Shaping an antibody Fv against a YdhG-like domain-containing protein

How does a binder cover a surface where greasy side chains lie among charged ones? Burying hydrocarbon is generally favorable, but stripping water from a charge is costly. This site on a YdhG-like domain-containing protein from Alphaproteobacteria poses that problem across its helices and neighboring loops.

The target sequence is: MDTNDIHDIDAAIKEIVDTLHPDARYLPKYGGEVIAPDPDSDKTFVGGIYAYDGYVSLELSKGATFDDPSARLEGKGKARRHLKFQSAQEVADKDAAFYLRQALADYL

The starting antibody Fv is: VH: QVQLVQSGAEVKKPGSSVKVSCKASGGTYGTNVVHWVRQAPGQGLEWIGRINLSRGTANYNQKFKGRATITADKSTSTAYMELSSLRSEDTAVYYCARLFVSKYDDTYYWGQGTLVTVSS VL: QIQLTQSPSSLSASVGDRVTITCSASSSVFFIYWYQQKPGKAPKAWIYYTSSLQSGVPSRFSGSGSGTDYTLTISSLQPEDFATYYCQQGPGSSWTFGGGTKVEIK

Modelled complex:
Amino acid sequence: MDTNDIHDIDAAIKEIVDTLHPDARYLPKYGGEVIAPDPDSDKTFVGGIYAYDGYVSLELSKGATFDDPSARLEGKGKARRHLKFQSAQEVADKDAAFYLRQALADYL
Amino acid sequence: QVQLVQSGAEVKKPGSSVKVSCKASGGTYGTNVVHWVRQAPGQGLEWIGRINLSRGTANYNQKFKGRATITADKSTSTAYMELSSLRSEDTAVYYCARLFVSKYDDTYYWGQGTLVTVSS
Amino acid sequence: QIQLTQSPSSLSASVGDRVTITCSASSSVFFIYWYQQKPGKAPKAWIYYTSSLQSGVPSRFSGSGSGTDYTLTISSLQPEDFATYYCQQGPGSSWTFGGGTKVEIK
Repeated sequence: MDTNDIHDIDAAIKEIVDTLHPDARYLPKYGGEVIAPDPDSDKTFVGGIYAYDGYVSLELSKGATFDDPSARLEGKGKARRHLKFQSAQEVADKDAAFYLRQALADYL
Repeated sequence: QVQLVQSGAEVKKPGSSVKVSCKASGGTYGTNVVHWVRQAPGQGLEWIGRINLSRGTANYNQKFKGRATITADKSTSTAYMELSSLRSEDTAVYYCARLFVSKYDDTYYWGQGTLVTVSS
Repeated sequence: QIQLTQSPSSLSASVGDRVTITCSASSSVFFIYWYQQKPGKAPKAWIYYTSSLQSGVPSRFSGSGSGTDYTLTISSLQPEDFATYYCQQGPGSSWTFGGGTKVEIK
């Protein structure tokens, strides 16, 4: 997976977040970026975007609580779930917007 | 259900200003962003700008910077667009559009449109 | 900034025809949004994030594309599909519209 693929996936995720919640910020943390929904707080996060070898992960801090009728969320943690993307097209195909709406619900 | 209600049609003279309002009613789950778009008779859609209702911050299409002023009253969930120094080519229907989010759907609802006619 | 060119600007087709409308961007974009507008009415959101149909949009409509080239397809044109279709790009901060494609029933 090259740098252009990572950039495209990152930008596609951020276009969805910015459309839903233009006050959201992306802060460098944990080797990637956390999604900070409160413009007045650097400490509140709903998830993050992390590049790995072969995919980009969208992490969802409270993903275990989300509706997931198509069983797309991955992860076995108590609260956290994620989606993995190998292309910007998969951001749409895996319906990332559906999960990002739930992650941001308390801040809309 | 959810409605965006705009102020009524206006007839204006060249050189004057117009202020159009856009208020959400029937629901309160809209996002904090309102877009303004216009459509001259027989023409396509042209983006004017947007405002973030929560912060009162606006962004403009460069074409309208200096003439358009977009403001909001967050206590009434109402956005306003004012266009100054009107000319005949500003004759158009002016629309507001606002994203409403539900579990399965991101839907832009559009107001009914406000016809602004600029003539001597 | 980014320009969107729709083709064709107008077309006439018969009920049952397959109709394809194209939207070409001057540089790569990530998503294209489609709107349907009937005469005298406000535009209606139709397709979002390139390929997702808005609630209530018939399944004969589809959207696809990537990079600079995007399409809206109607698999079997119906009389109620007579309208002008606009593509749009832009995140929540700014918008660009295509010039529109008027679809007329023959």

All structures and outcomes here are computed, not measured, with each design judged at its predicted interface. Numbering runs sequentially along each chain and follows no antibody scheme. Binder residues are marked VH or VL. Each design is built on and compared with the current lead, initially the starting Fv.

The first design puts leucine in place of VH Val101 and tryptophan in place of VH Tyr104, both in CDR-H3. It ranks far lower than the start. The valine sits against target Leu20, Arg101 and Leu108, and the tyrosine against target Phe98. The variant cannot be placed reliably on the target, so its contacts offer no explanation.

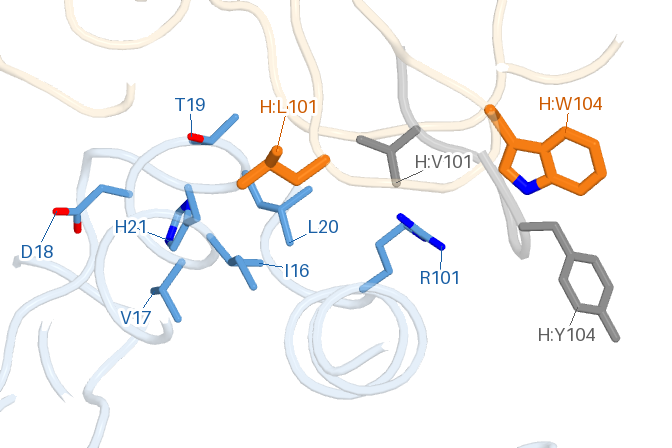
Leucine at VH 101 and tryptophan at VH 104 are laid onto the earlier pose near target Leu20 and Arg101, with old side chains gray, new ones orange and target residues blue. The close-ups each come from a single predicted structure, whose polar contacts are dashed; the text counts only contacts that most of the models share.

Tyrosine in place of VL Phe31, in CDR-L1, scores below the current lead. Phenylalanine covers target Ala12, Glu15 and Ile16, whereas tyrosine loses Ala12. The added hydroxyl may be awkward to accommodate against this partly nonpolar helix face.

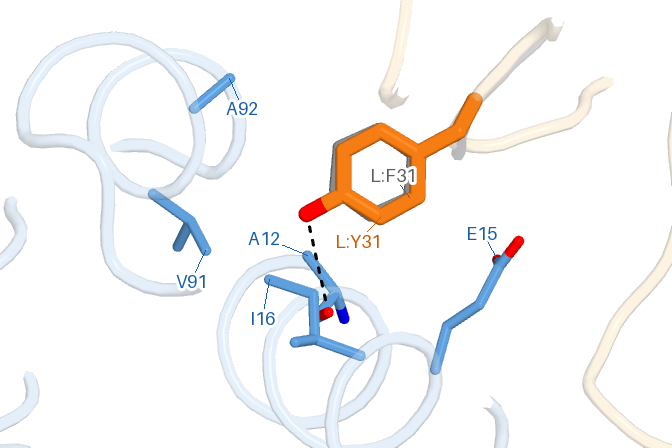
Tyrosine replaces VL Phe31 beside target Ala12, Glu15 and Ile16.

With glutamine in place of VH Tyr104 and methionine in place of VL Tyr49, in CDR-L2, the design ranks lower. Glutamine gives up the contact with target Phe98, and methionine keeps target Ile16 but loses Ala97. Other CDR-H3 contacts with target Thr19, Leu20 and Asp67 also loosen. Flexible chains may substitute poorly for flat rings, though neither change is isolated.

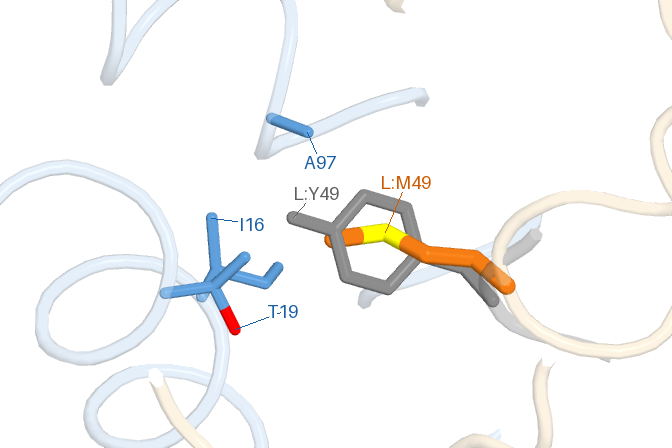
Methionine replaces VL Tyr49 near target Ile16, Thr19 and Ala97.

Serine in place of VH Lys103, in CDR-H3, scores far below the current lead. Lysine lies against target Asp67, forms a salt bridge with it, and makes a backbone hydrogen bond to target Arg101. No trustworthy pose emerges with serine, which plausibly lacks the reach and charge to anchor the loop.

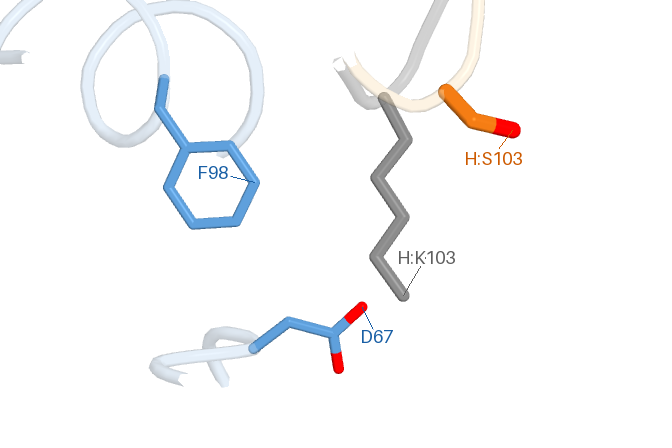
Serine replaces VH Lys103 near target Asp67 and Phe98.

Tryptophan in place of VL Phe30, in CDR-L1, ranks lower. The larger ring retains target Asp8 and Ala11 and adds Glu15, while VH Tyr104 gains a hydrogen bond to target Asp67. These gains do not explain the result, a reminder that touching more of the target need not help.

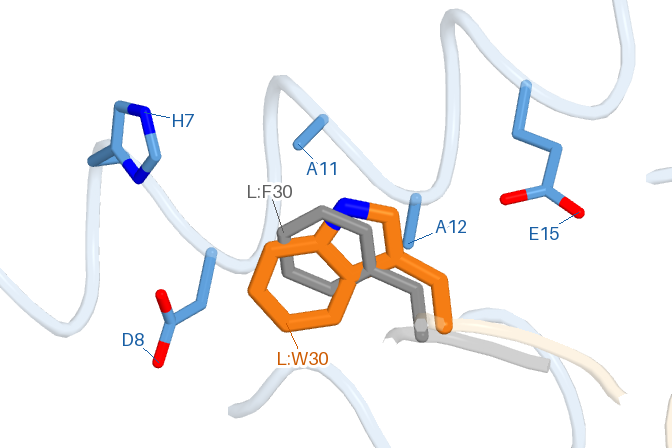
Tryptophan replaces VL Phe30 beside target Asp8, Ala11 and Glu15.

A design with asparagine in place of VL Phe31 scores below the current lead. Where the ring spans target Ala12, Glu15 and Ile16, the small amide only grazes Glu15. Together with the tyrosine result, this suggests a preference for a wholly nonpolar ring.

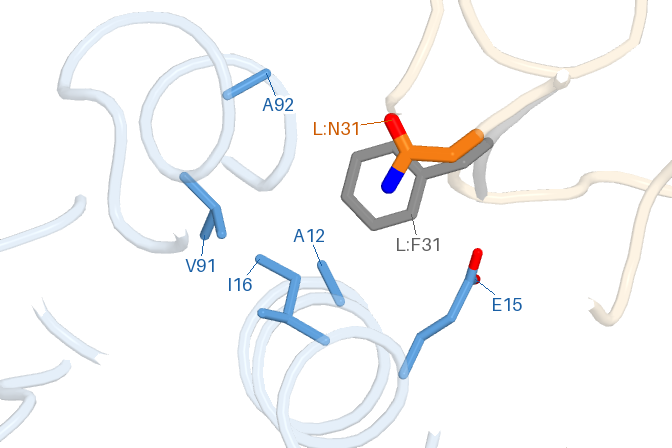
Asparagine replaces VL Phe31 beside target Ala12, Glu15 and Ile16.

Serine in place of VH Asp105, in CDR-H3, ranks higher, and this design becomes the current lead. Both residues merely brush target Arg101, so the contacts give no clear reason. Perhaps aspartate pays for losing water without earning a salt bridge, a cost that neutral serine reduces.

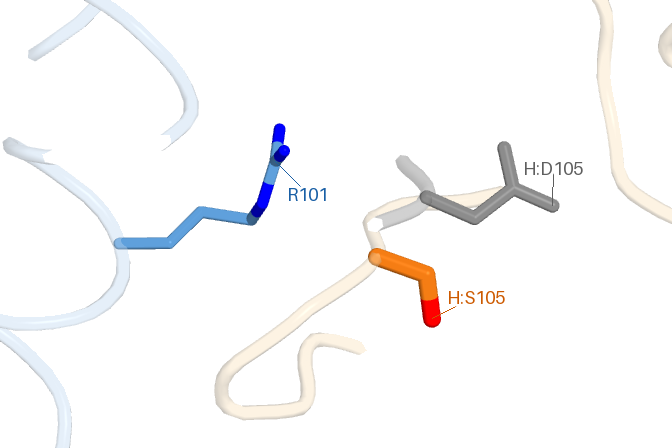
Serine replaces VH Asp105 near target Arg101.

Combining tyrosine in place of VH Asn52, in CDR-H2, with histidine in place of VL Pro91, in CDR-L3, gives a design that ranks lower. Asparagine's hydrogen bond to target Asp23 gives way to a ring resting on target Pro22, and VH Val33 loses its own contact with that proline. Histidine, like the residue it replaces, hardly reaches target Glu15. The lost hydrogen bond is a plausible cause, but either change could contribute.

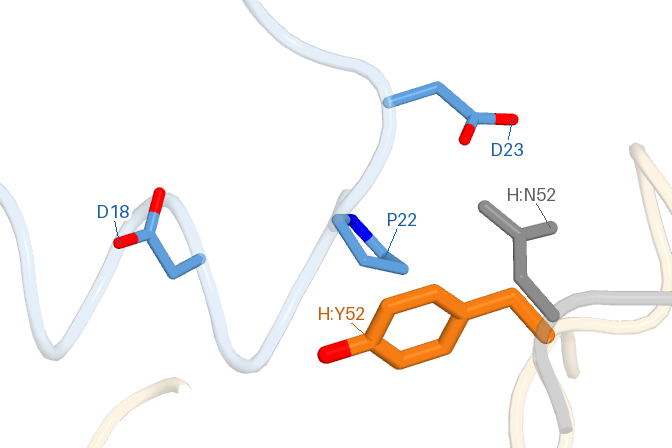
Tyrosine replaces VH Asn52 near target Pro22 and Asp23.

Leucine in place of VH Val101, now as a single change, scores far below the current lead. It keeps target Leu20 and Arg101 but loses Leu108. Valine branches closer to the backbone and may fit this spot better. Leucine could therefore account for the first design's result without any harm from tryptophan.

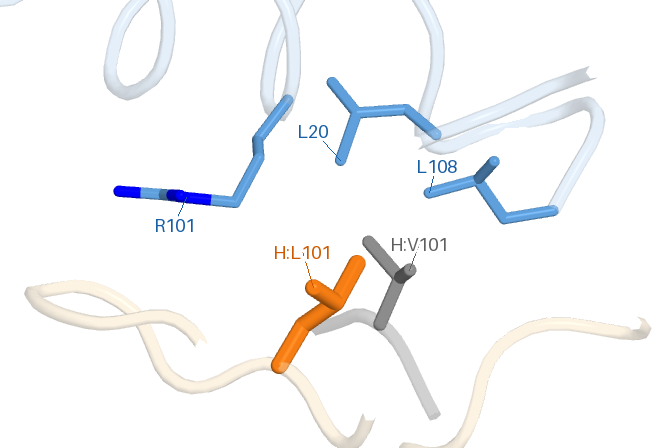
Leucine replaces VH Val101 among target Leu20, Arg101 and Leu108.

Threonine in place of VH Ala58, in CDR-H2, scores above the current lead and is carried forward with VH Ser105. Neither alanine nor threonine touches the target consistently. Elsewhere, VH Tyr104 gains a backbone hydrogen bond to target Arg101, so the benefit is presumably indirect.

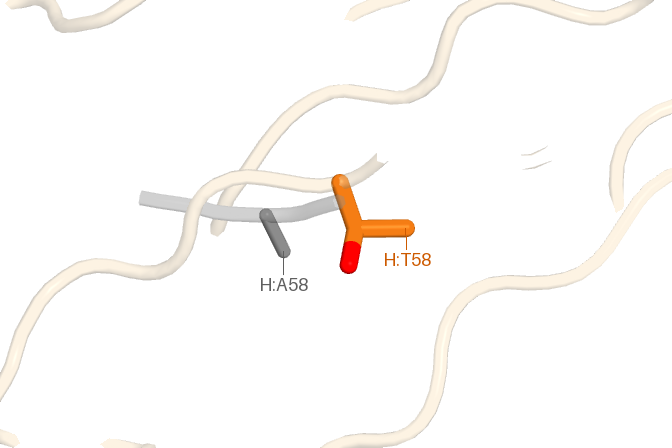
Threonine replaces VH Ala58, with no target residue close enough to draw.

Tyrosine in place of both VH Val101 and VH Ser105 ranks lower. The first ring keeps valine's partners, target Leu20, Arg101 and Leu108, while the second only skims Arg101, as serine does. Contacts shift elsewhere: VH Leu99 gains target Thr19, for example, but VH Thr31 loses target Leu108 and VH Lys103 loses target Phe98. The added bulk may displace neighbors. Size alone cannot be the rule at VH 101, however, since the smaller leucine brings a steeper drop.

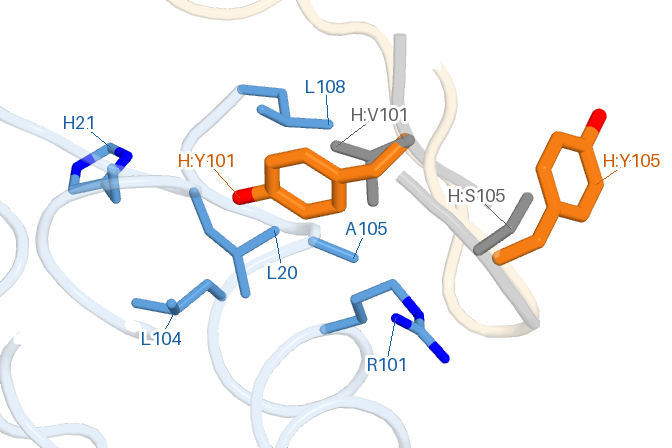
Tyrosines replace VH Val101 and VH Ser105 near target Leu20, Arg101 and Leu108.

With methionine in place of VL Phe30, the design scores below the current lead. Both side chains meet target Asp8, Ala11 and Ala12, but the salt bridge from VH Arg50 to target Asp23 disappears. The local contacts leave the result unexplained, although this and the tryptophan design suggest that phenylalanine's shape suits the position.

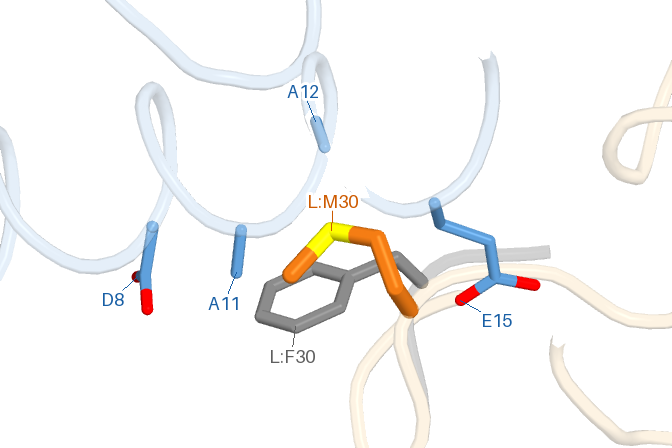
Methionine replaces VL Phe30 beside target Asp8, Ala11 and Ala12.

Leucine in place of VH Asn52 ranks lower. Though similar in size, its side chain cannot hydrogen bond to target Asp23 and settles against target Pro22. VH Arg50 loses both that proline and its salt bridge to target Asp23, and VH Thr31 loses target Leu108. New hydrogen bonds from VH Ser54 and VH Ser102 apparently do not compensate. As with tyrosine here, the likely lesson is that the target's aspartate favors a compact polar partner.

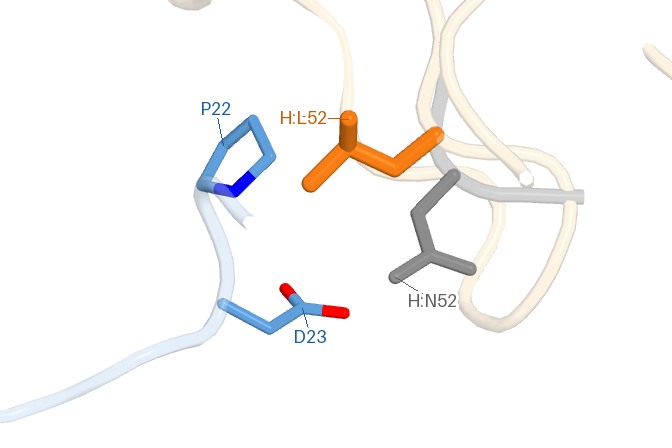
Leucine replaces VH Asn52 near target Pro22 and Asp23.

Proline in place of VL Ser94, in CDR-L3, scores below the current lead. Neither residue holds a lasting contact with the target, although VL Pro91 now leans on target Glu15. Proline restricts the backbone and removes an amide hydrogen, so the cost may lie within the loop.

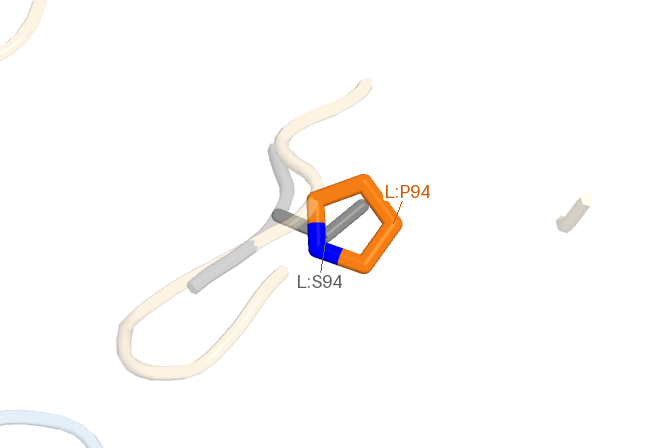
Proline replaces VL Ser94, with no target residue near enough to show.

A design with serine in place of VH Thr31, in CDR-H1, and arginine in place of VH Lys103 ranks lower. Serine, lacking threonine's methyl group, loses target Leu108. Arginine preserves the salt bridge to target Asp67 and the contact with Phe98, but not lysine's packing against Asp67 and Gln102 or its backbone hydrogen bond to target Arg101. Positive charge alone may not suffice, though the two changes cannot be separated.

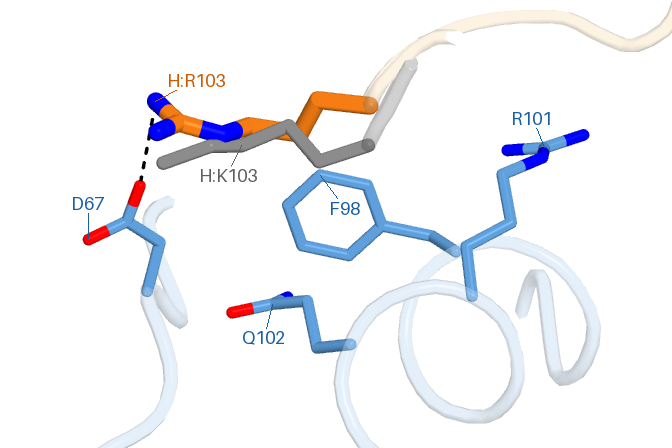
Arginine replaces VH Lys103 among target Asp67, Phe98, Arg101 and Gln102.

Glycine in place of VH Lys103 scores far below the current lead. The salt bridge, backbone hydrogen bond and close packing all go, leaving faint contact with target Phe98 and Arg101. VH Val101 and VH Asp106 also lose target Leu20. Alongside the serine result, this suggests that lysine helps seat the whole CDR-H3 loop.

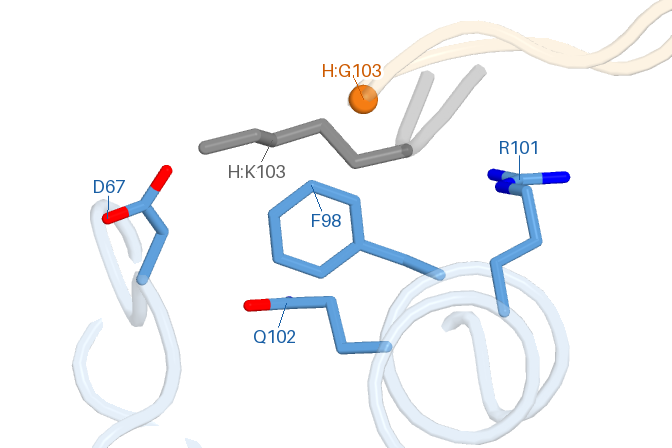
Glycine replaces VH Lys103 near target Asp67, Phe98, Arg101 and Gln102.

With serine in place of VL Tyr33, in CDR-L1, and phenylalanine in place of VL Tyr49, the design ranks higher, and both changes are kept. Serine gives up tyrosine's hydrogen bond to target Glu15, but VL Phe30 and VL Phe31 gain backbone hydrogen bonds to that glutamate, and VL Phe30 reaches target Ala88. The new phenylalanine keeps target Ile16 and Ala97 and adds Thr19. Trimming these side chains may let VL settle closer to the helix, though neither change can be credited alone.

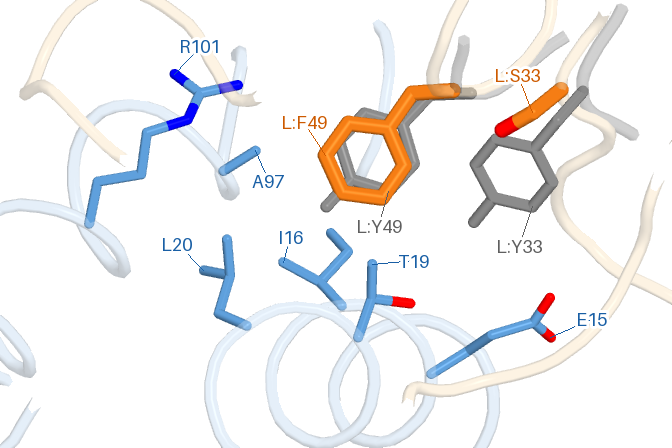
Phenylalanine replaces VL Tyr49 and serine replaces VL Tyr33 near target Glu15, Ile16, Thr19 and Ala97.

The best design overall thus carries VH Thr58, VH Ser105, VL Ser33 and VL Phe49. It ranks far higher than the start and its interface is predicted with confidence, although whether it really binds is unknown.

Its sequence is: VH: QVQLVQSGAEVKKPGSSVKVSCKASGGTYGTNVVHWVRQAPGQGLEWIGRINLSRGTTNYNQKFKGRATITADKSTSTAYMELSSLRSEDTAVYYCARLFVSKYSDTYYWGQGTLVTVSS VL: QIQLTQSPSSLSASVGDRVTITCSASSSVFFISWYQQKPGKAPKAWIYFTSSLQSGVPSRFSGSGSGTDYTLTISSLQPEDFATYYCQQGPGSSWTFGGGTKVEIK

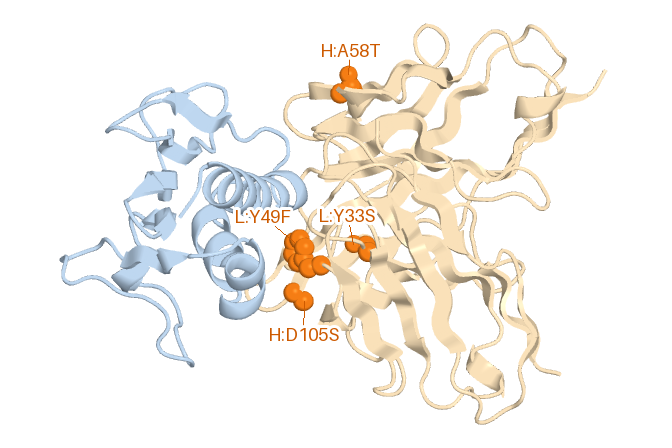
The whole final complex shows the target in pale blue and the binder in pale orange, with side chains that differ from the start as orange spheres.

Against this target, the predictions favor a CDR-H3 with compact valine at VH 101 for target Leu20, Arg101 and Leu108, and long, positive lysine at VH 103 for target Asp67. In the best model, VH Tyr104 also covers target Phe98 and VH Asp106 pairs with target Arg101, with small, neutral serine preferred between them. CDR-H2 meets the target's acidic loops with polar groups: VH Asn52 and VH Arg50 for Asp23, and VH Arg55 for Asp40. Threonine is favored over alanine at VH 58, away from direct contact.

Along the helix from target Asp8 to Thr19, the predictions favor phenylalanine at VL 30, 31 and 49, the last together with serine at VL 33, and backbone hydrogen bonds for target Glu15. They argue against shortening VH Lys103, putting leucine or tyrosine at VH 52, enlarging VH Val101 or VL Phe30, adding polarity at VL 31, and placing proline at VL 94.